A binder at this site on RsfS, the ribosomal silencing factor from Clostridia, faced a mixed chemical problem. It had to cover aromatic and aliphatic side chains spread over helices and strands while accommodating the charges and backbone groups among them. The binder here was a nanobody.

Target sequence: MIFEPRALVKVAVNAAEGKKATDITVLDIRKLSIIADYFVICSGRSSVHVQAVAREIMEAVEKETALQPRREGMREGRWVLLDYGDVVVHVFQEPERQFYNLERLWGDAPVVGMPVNL

Starting nanobody: QVQLQESGGGLVQAGGSLRLSCTTSGFTIKFYVLSWFRQAPGEEREFVGEINGNGGATRYADSVKGRFTISRDNAKNTFYLQMNSLKTEDTAVYYCARPPRFIPPDGLENYGPWGQGTQVTVSS

Computed backbone of the complex, before any changes:
């Protein structure tokens, strides 16, 4: 079943907020990649908090859509990726977020995606 | 075609210094995290350190922290590993590599492309 990507973003953002994730940012990457439409990026305070946020997102999305993501990084809890195809969720600890800086992936280049306010 | 080529390896006495280069083509290096790994005979590749793409921030394995420094020259499409206070346990083939752009590094299989390697031998 195809689920509308912006609706999926809202479910993920709401779950992240409910689990006290910080600096929740949605980027429209459609102009930059044909693989996905949106990144959802947020921060947790510790590996345990990052894992908890990621689990909350997975549970909320499964409840609303029955979708299962491809996931990476859950064991370490420094950068967890939840790949739903059109929407990719990134949950970081802040040092990892600053190091990889997906929001400005091209170094000093202009922002690669447009922030989306919800 | 993305390519990476290591150079600068050689034989050096313990306590000495050596500077490795990784020359790249086919991509804009300032947009990527770039990593150094090493592999001693009969062992798995070991992370050495990395430099990010936007400010030159670096991270190092504990075994080399304080002795090794990574830098980059974007105009020359090259990044470097400066190795000081070398020890015999630093003997290895040194590789440069590029992690995937949007995926957390999770073991070596997500890294690439790799260079072909340059041998560093530290004699006692």
């Amino acid at each position: 079943m195809i689920f509308e990507p912006r609706a999926l973003v809202k479910v993920a953002v709401n779950a992240a907020e409910g689990k006290k994730a910080t600096d929740i940012t949605v980027l429209d990457i459609r102009k930059l990649s044909i693989i996905a439409d949106y990144f959802v990026i947020c921060s947790g305070r510790s590996s345990v908090h990052v894992q908890a946020v990621a689990r909350e997102i997975m549970e909320a999305v499964e409840k609303e859509t029955a979708l299962q993501p491809r996931r990476e990084g859950m064991r370490e809890g420094r950068w967890v990726l939840l790949d739903y195809g059109d929407v990719v969720v990134h949950v970081f600890q802040e040092p990892e977020r600053q190091f990889y800086n997906l929001e400005r992936l091209w170094g000093d280049a202009p922002v690669v995606g447009m922030p989306v306010n919800l | 075609q993305v390519q990476l080529q290591e150079s600068g390896g050689g034989l050096v006495q313990a306590g000495g210094s050596l500077r490795l280069s990784c020359t790249t083509s086919g991509f804009t290096i300032k947009f990527y995290v770039l990593s150094w790994f090493r592999q001693a005979p009969g062992e798995e590749r070991e992370f050495v350190g990395e430099i990010n793409g936007n400010g030159g921030a670096t991270r190092y394995a504990d075994s080399v922290k304080g002795r090794f420094t990574i830098s980059r020259d974007n105009a020359k499409n090259t990044f470097y590993l400066q190795m000081n206070s070398l020890k015999t346990e630093d003997t290895a083939v040194y590789y440069c590599a590029r992690p995937p752009r949007f995926i957390p590094p999770d073991g070596l299989e997500n890294y690439g492309p790799w260079g072909q390697g340059t041998q560093v031998t530290v004699s006692s």

All structures and effects on binding were computed, not measured, and reflect how a structure prediction model judged the interface. Numbering is sequential along each chain, with no antibody scheme. Residues are the nanobody's unless assigned to the target, and each step began from the incumbent, the best design up to that point.

In the first step, the Gly55 to Thr variant had higher predicted affinity than the start and became the incumbent. Glycine at this CDR2 position had no steady contact, whereas threonine brushed target Asn101 and Arg104, and Phe31 settled against target Gly107. With such light contacts, a stiffer loop may also have contributed.

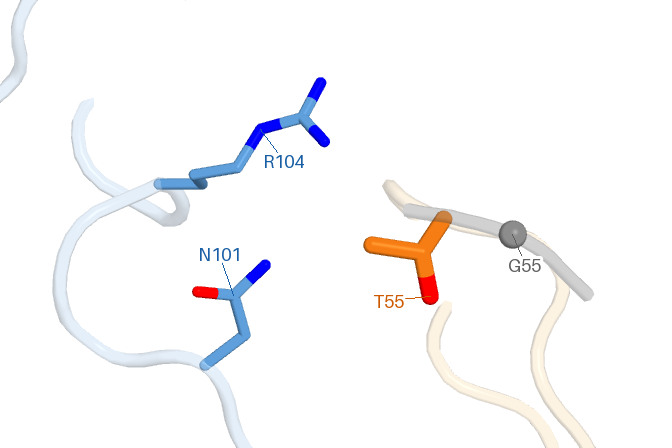
Gly55 to Thr beside target Asn101 and Arg104, with the old residue gray, the new one orange and target residues blue. Here and below, any dashes link polar atoms that lie close in one sampled model; the text counts only contacts that most of the models share.

Next to the incumbent, a variant with Pro100 to Arg and Phe102 to Trp, both in CDR3, was predicted to bind about equally well and was not kept. Neither residue at 100 made steady contact, and tryptophan lay against target Ile35 and Trp106 just as phenylalanine had. Elsewhere, Phe31 lost its packing and Arg101 came near the like charge of target Arg70.

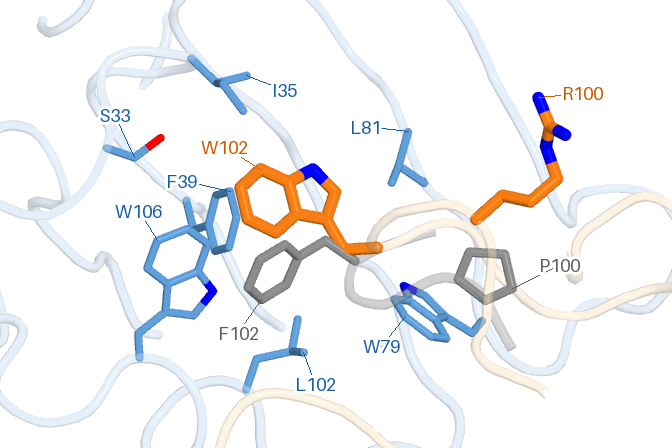
Phe102 to Trp and Pro100 to Arg, with target residues including Ile35, Phe39 and Trp106.

Phe102 to Trp with Asp106 to Thr, placed in the incumbent, shifted predicted binding strongly for the better, and both were kept. The indole now reached target Phe39, Leu81, Asp83 and Val88 as well as Ile35 and Trp106. Threonine removed a CDR3 negative charge from beside target Glu72, while Asn54 and the Arg101 backbone gained hydrogen bonds to target Arg104 and Trp106, respectively. Relieving the repulsion may have let the larger ring settle in, but neither mutation was tested alone.

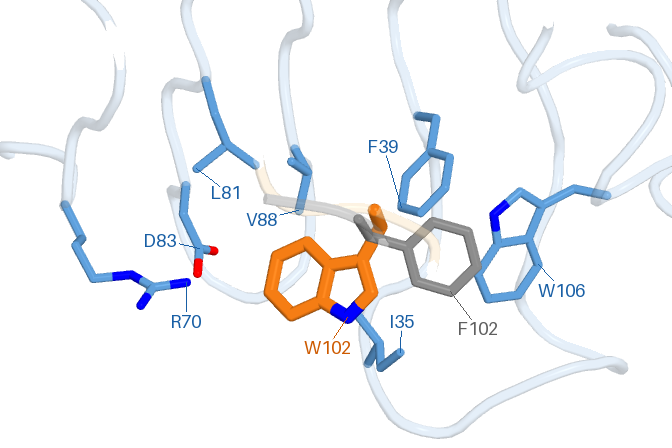
Phe102 to Trp among target Ile35, Phe39, Leu81, Asp83, Val88 and Trp106.

Ile51 to Met with Arg59 to Tyr, in CDR2, was a large predicted regression and was dropped. Position 51 only grazed target Phe99 either way. Arg59 had formed a salt bridge with target Glu96, hydrogen-bonded to target Tyr100 and rested against that ring and target Phe99. Tyrosine kept only the Phe99 contact, which probably explained much of the loss.

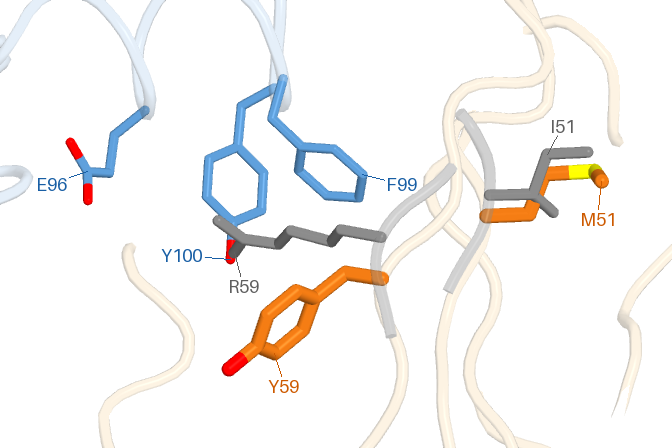
Arg59 to Tyr and Ile51 to Met, with target Glu96, Phe99 and Tyr100.

The variant with Asn54 to Ser and Asn110 to Tyr had higher computed affinity and became the incumbent. In CDR2, Asn54 had already engaged target Arg104, but the shorter serine bonded to that residue's backbone and also lay against target Leu105. In CDR3, tyrosine turned a glancing contact with target Glu72 into a hydrogen bond. Either change in reach could have supplied the gain.

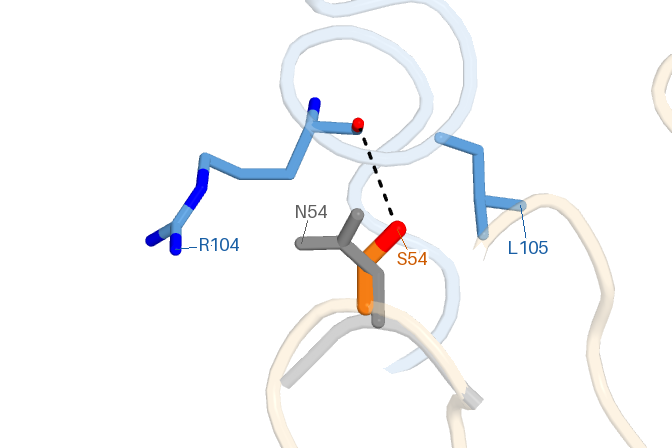
Asn54 to Ser beside target Arg104 and Leu105.

Compared with this incumbent, the Arg59 to Leu variant was predicted to bind worse and was set aside. Leucine still covered target Phe99 but offered neither the salt bridge nor the hydrogen bond, and Pro105 came away from target Tyr100. A hydrophobic side chain apparently did only part of arginine's job.

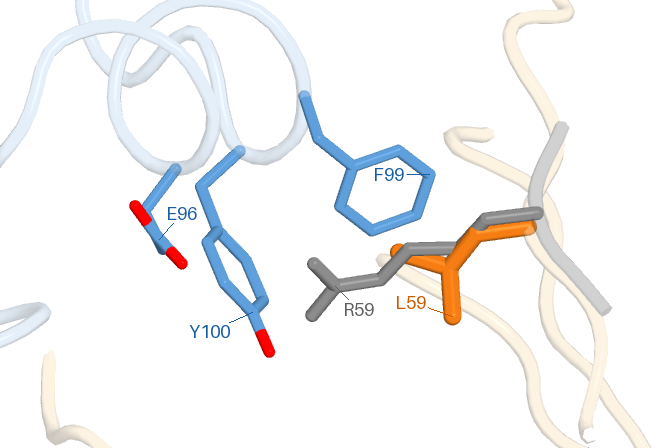
Arg59 to Leu with target Glu96, Phe99 and Tyr100.

Putting Asn52 to Trp and Trp102 to Arg into the incumbent shifted predicted binding sharply for the worse, so neither stayed. The variant could not be placed reliably, leaving its contacts unknown. In the incumbent, Asn52 of CDR2 hydrogen-bonded to the backbone of target Phe99 and Tyr100, and Trp102 occupied a largely hydrophobic patch. Bulk at the first site and charge at the second were both plausible liabilities.

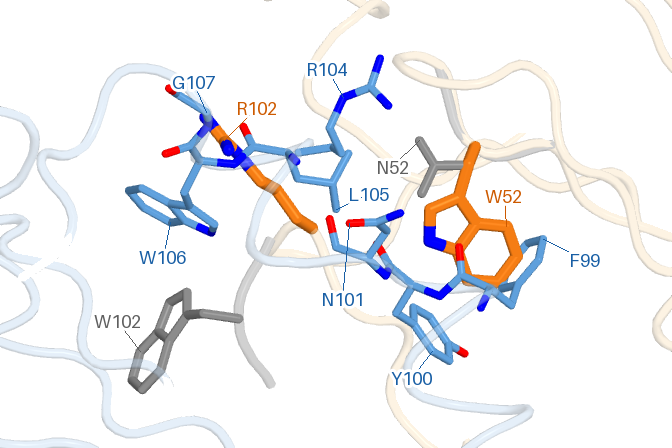
Trp102 to Arg and Asn52 to Trp laid onto the incumbent's pose, with target residues including Phe99, Tyr100 and Trp106.

The step combining Tyr32 to Leu and Arg101 to Leu was a large computed setback and was discarded. Position 32, in CDR1, skimmed target Leu105 before and after. Arg101 had hydrogen-bonded to the backbone of target Leu105 and held target Trp106 through packing and its own backbone, whereas leucine made only faint contacts. Ser54 also lost its hydrogen bond, suggesting that the disturbance spread to CDR2.

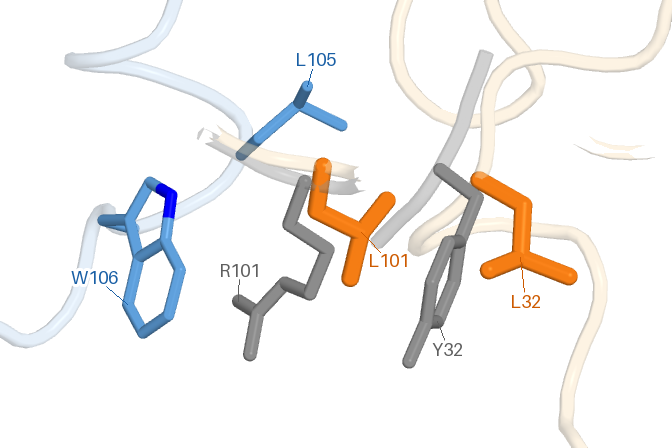
Arg101 to Leu and Tyr32 to Leu, with target Leu105 and Trp106.

With Val33 to Ser and Ser54 to Gly, predicted affinity was lower, and the incumbent stood. Valine in CDR1 had nestled against target Phe99 and Tyr100, contacts the smaller, polar serine lacked. Gly54 managed a backbone hydrogen bond to target Arg104 but gave up the packing there and on target Leu105. Both mutations probably left the helical surface less well covered.

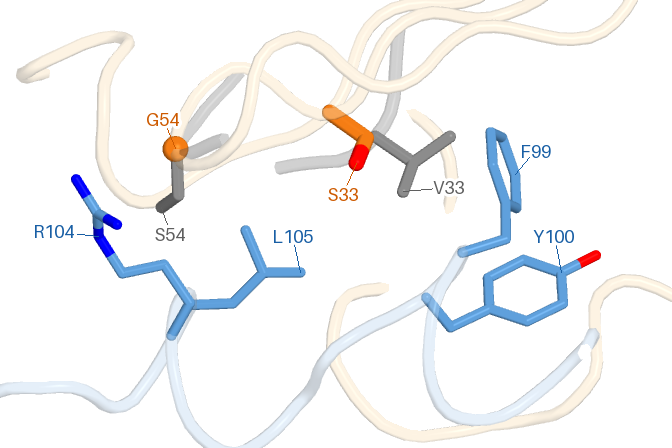
Ser54 to Gly and Val33 to Ser, with target Phe99, Tyr100, Arg104 and Leu105.

Against the incumbent, the Arg59 to Gly variant was predicted to bind far worse and was rejected. Only a faint touch on target Phe99 survived, and Pro105 again lost target Tyr100. Leucine's milder penalty suggested that arginine's hydrocarbon stem mattered alongside its charged tip.

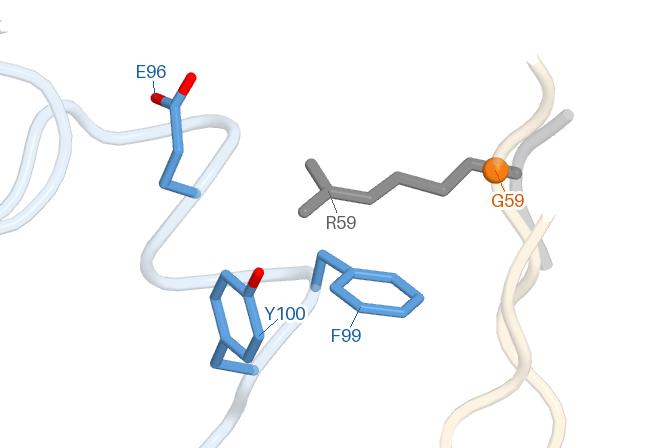
Arg59 to Gly with target Glu96, Phe99 and Tyr100.

Glu50 to Phe and Trp102 to Val, introduced together, moved predicted binding steeply downward and were not retained. No trustworthy pose emerged. Glu50 in CDR2 had rested against target Phe99, where a ring might have been crowded, and valine seemed too small to span the tryptophan's patch. Their effects could not be separated.

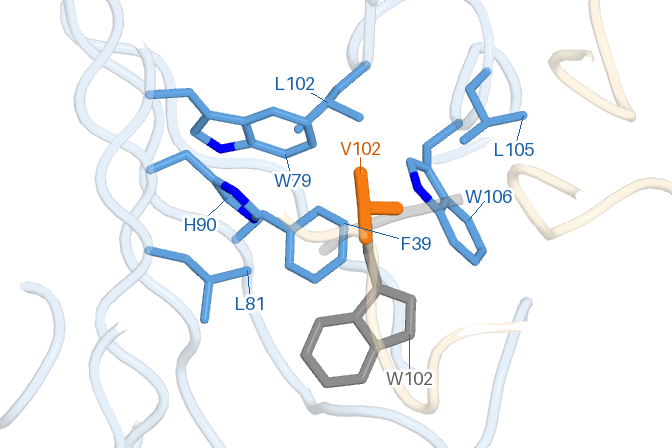
Trp102 to Val with target residues including Phe39, Leu81 and Trp106.

Arg101 to Glu alone was a major predicted regression, leaving the incumbent in place. The hydrogen bonds to target Leu105 and Trp106 gave way to a marginal contact with target Leu102, and Ser54 and Thr55 lost contacts too. A carboxylate cannot donate a hydrogen bond to a backbone carbonyl as arginine can, which likely contributed.

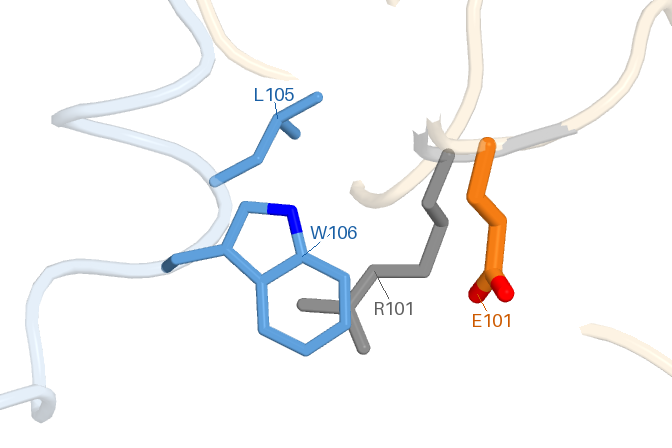
Arg101 to Glu beside target Leu105 and Trp106.

The variant carrying Phe31 to His and Thr55 to Pro had lower modelled affinity and was passed over. Histidine in CDR1 sat more firmly on target Leu105 than phenylalanine had, but proline lost threonine's packing against target Asn101 and Arg104. The bonds from Asn52 to target Tyr100 and from Ser54 to target Arg104 also disappeared, as if proline had reshaped CDR2.

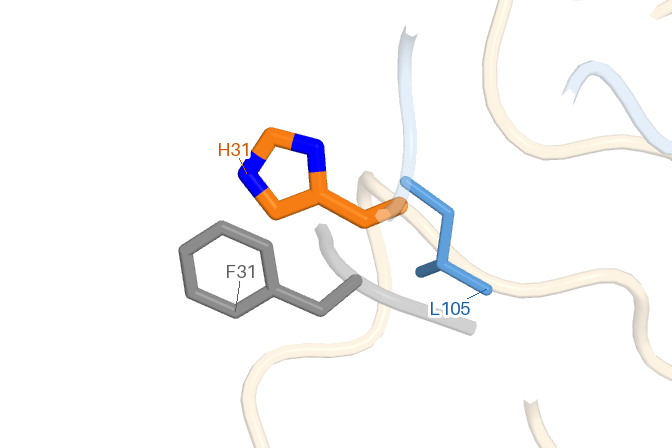
Phe31 to His beside target Leu105.

Relative to the incumbent, the variant with Asn52 to Gly and Ile103 to Tyr was expected to bind far worse and was dropped. Its pose was too uncertain to supply an explanation. Glycine removed a side chain suited to bonding with the target's backbone, while tyrosine added CDR3 bulk where isoleucine had only skirted target Glu72, Trp79 and Leu81.

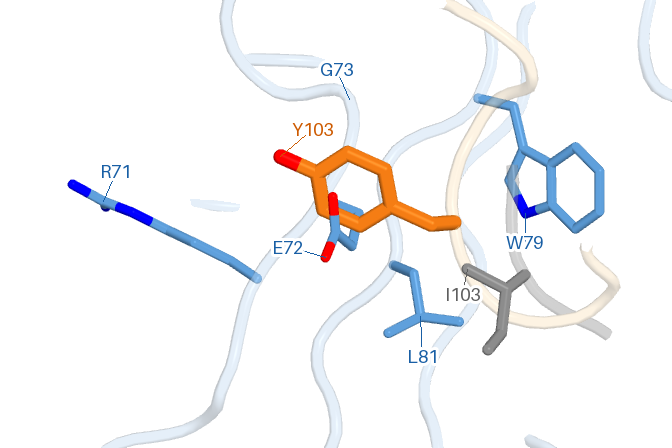
Ile103 to Tyr laid onto the incumbent's pose, with target residues including Glu72, Trp79 and Leu81.

Arg101 to Ile and Ile103 to Asn, once in the incumbent, greatly weakened predicted binding and were not carried forward. Asparagine gained a hydrogen bond to target Arg70 and packing against target Leu81. Ile101 stayed against target Trp106 but lacked arginine's hydrogen bonds, a loss that may have outweighed those gains.

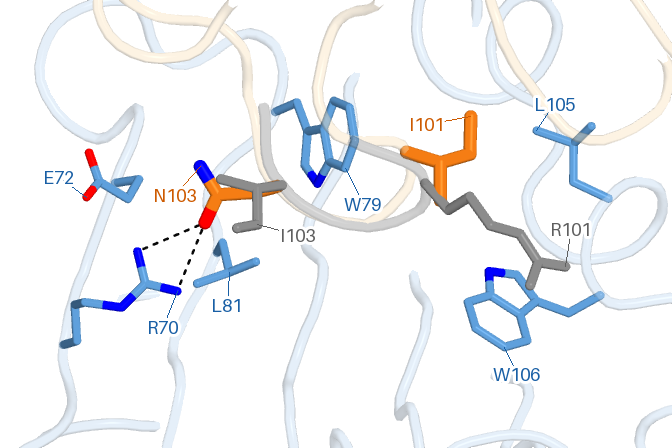
Arg101 to Ile and Ile103 to Asn, with target residues including Arg70, Leu81, Leu105 and Trp106.

Val33 to Gln was a predicted decline from the incumbent and was not adopted. Glutamine kept valine's packing, reached target Leu105 and hydrogen-bonded to the backbone of target Phe99 and Tyr100. However, Arg59 lost its salt bridge with target Glu96, so the richer local contacts may have displaced a more valuable one.

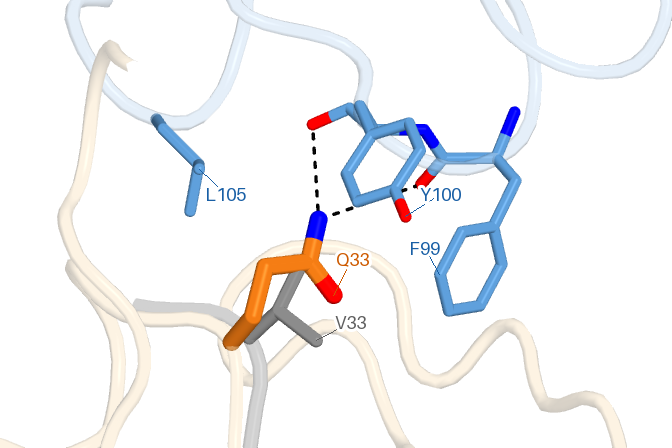
Val33 to Gln with target Phe99, Tyr100 and Leu105.

For Asn52 to Leu with Ile103 to Phe, computed affinity was far lower, and the incumbent held. There was no dependable pose to inspect. Leucine resembles asparagine in size but lacks its hydrogen-bonding amide, a plausible cause, although the larger ring at 103 could also have interfered.

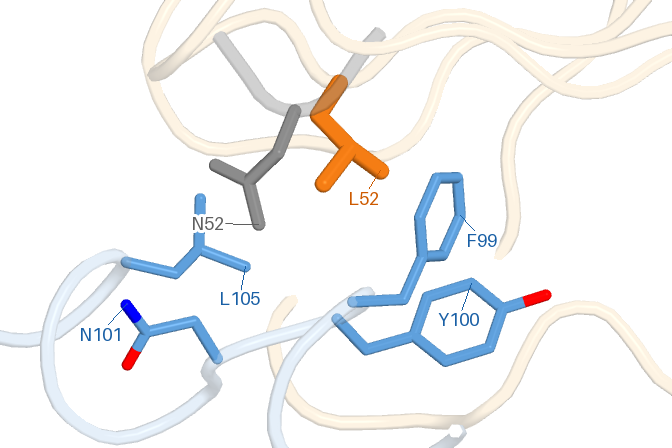
Asn52 to Leu with target Phe99, Tyr100, Asn101 and Leu105.

The best design overall carried Asn54 to Ser, Gly55 to Thr, Phe102 to Trp, Asp106 to Thr and Asn110 to Tyr. It had a confidently modelled interface and was predicted to bind far better than the start.

Final sequence: QVQLQESGGGLVQAGGSLRLSCTTSGFTIKFYVLSWFRQAPGEEREFVGEINGSTGATRYADSVKGRFTISRDNAKNTFYLQMNSLKTEDTAVYYCARPPRWIPPTGLEYYGPWGQGTQVTVSS

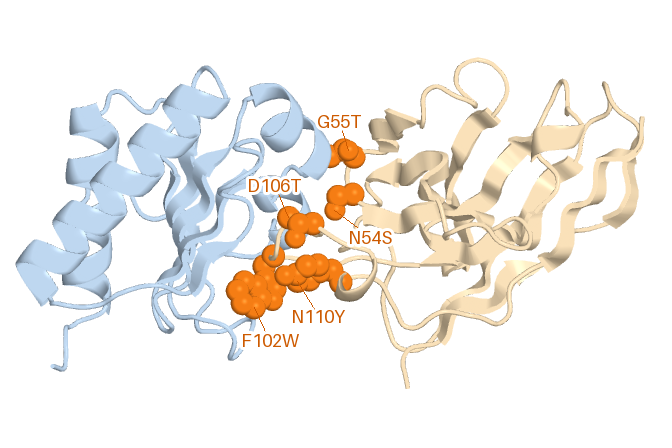
The final complex, with the target pale blue, the nanobody pale orange and side chains that differ from the start as orange spheres.

Around target Phe99 and Tyr100, the predictions favored a compact hydrophobic Val33 and an arginine at 59 that both covered the rings and paired with target Glu96. Along the target's neighboring backbone, they favored hydrogen-bond donors of suitable reach, namely Asn52, Ser54 and Arg101, with Thr55 packing alongside. Single mutations supported the choices at 33, 55, 59 and 101, while the evidence for the other tested positions came from pairs.

Over the target's strands, they favored a large aromatic at 102, with tryptophan paying off in the company of a neutral Thr106. Pro104 and Pro105, never varied, lay against target Trp79, and the acidic target Glu72 seemed better served by a donor such as Tyr110 than by another acid. The predictions argued against replacing either interface arginine at 59 or 101, and they disfavored variants that lost Asn52, put proline at 55, or made position 102 small or charged.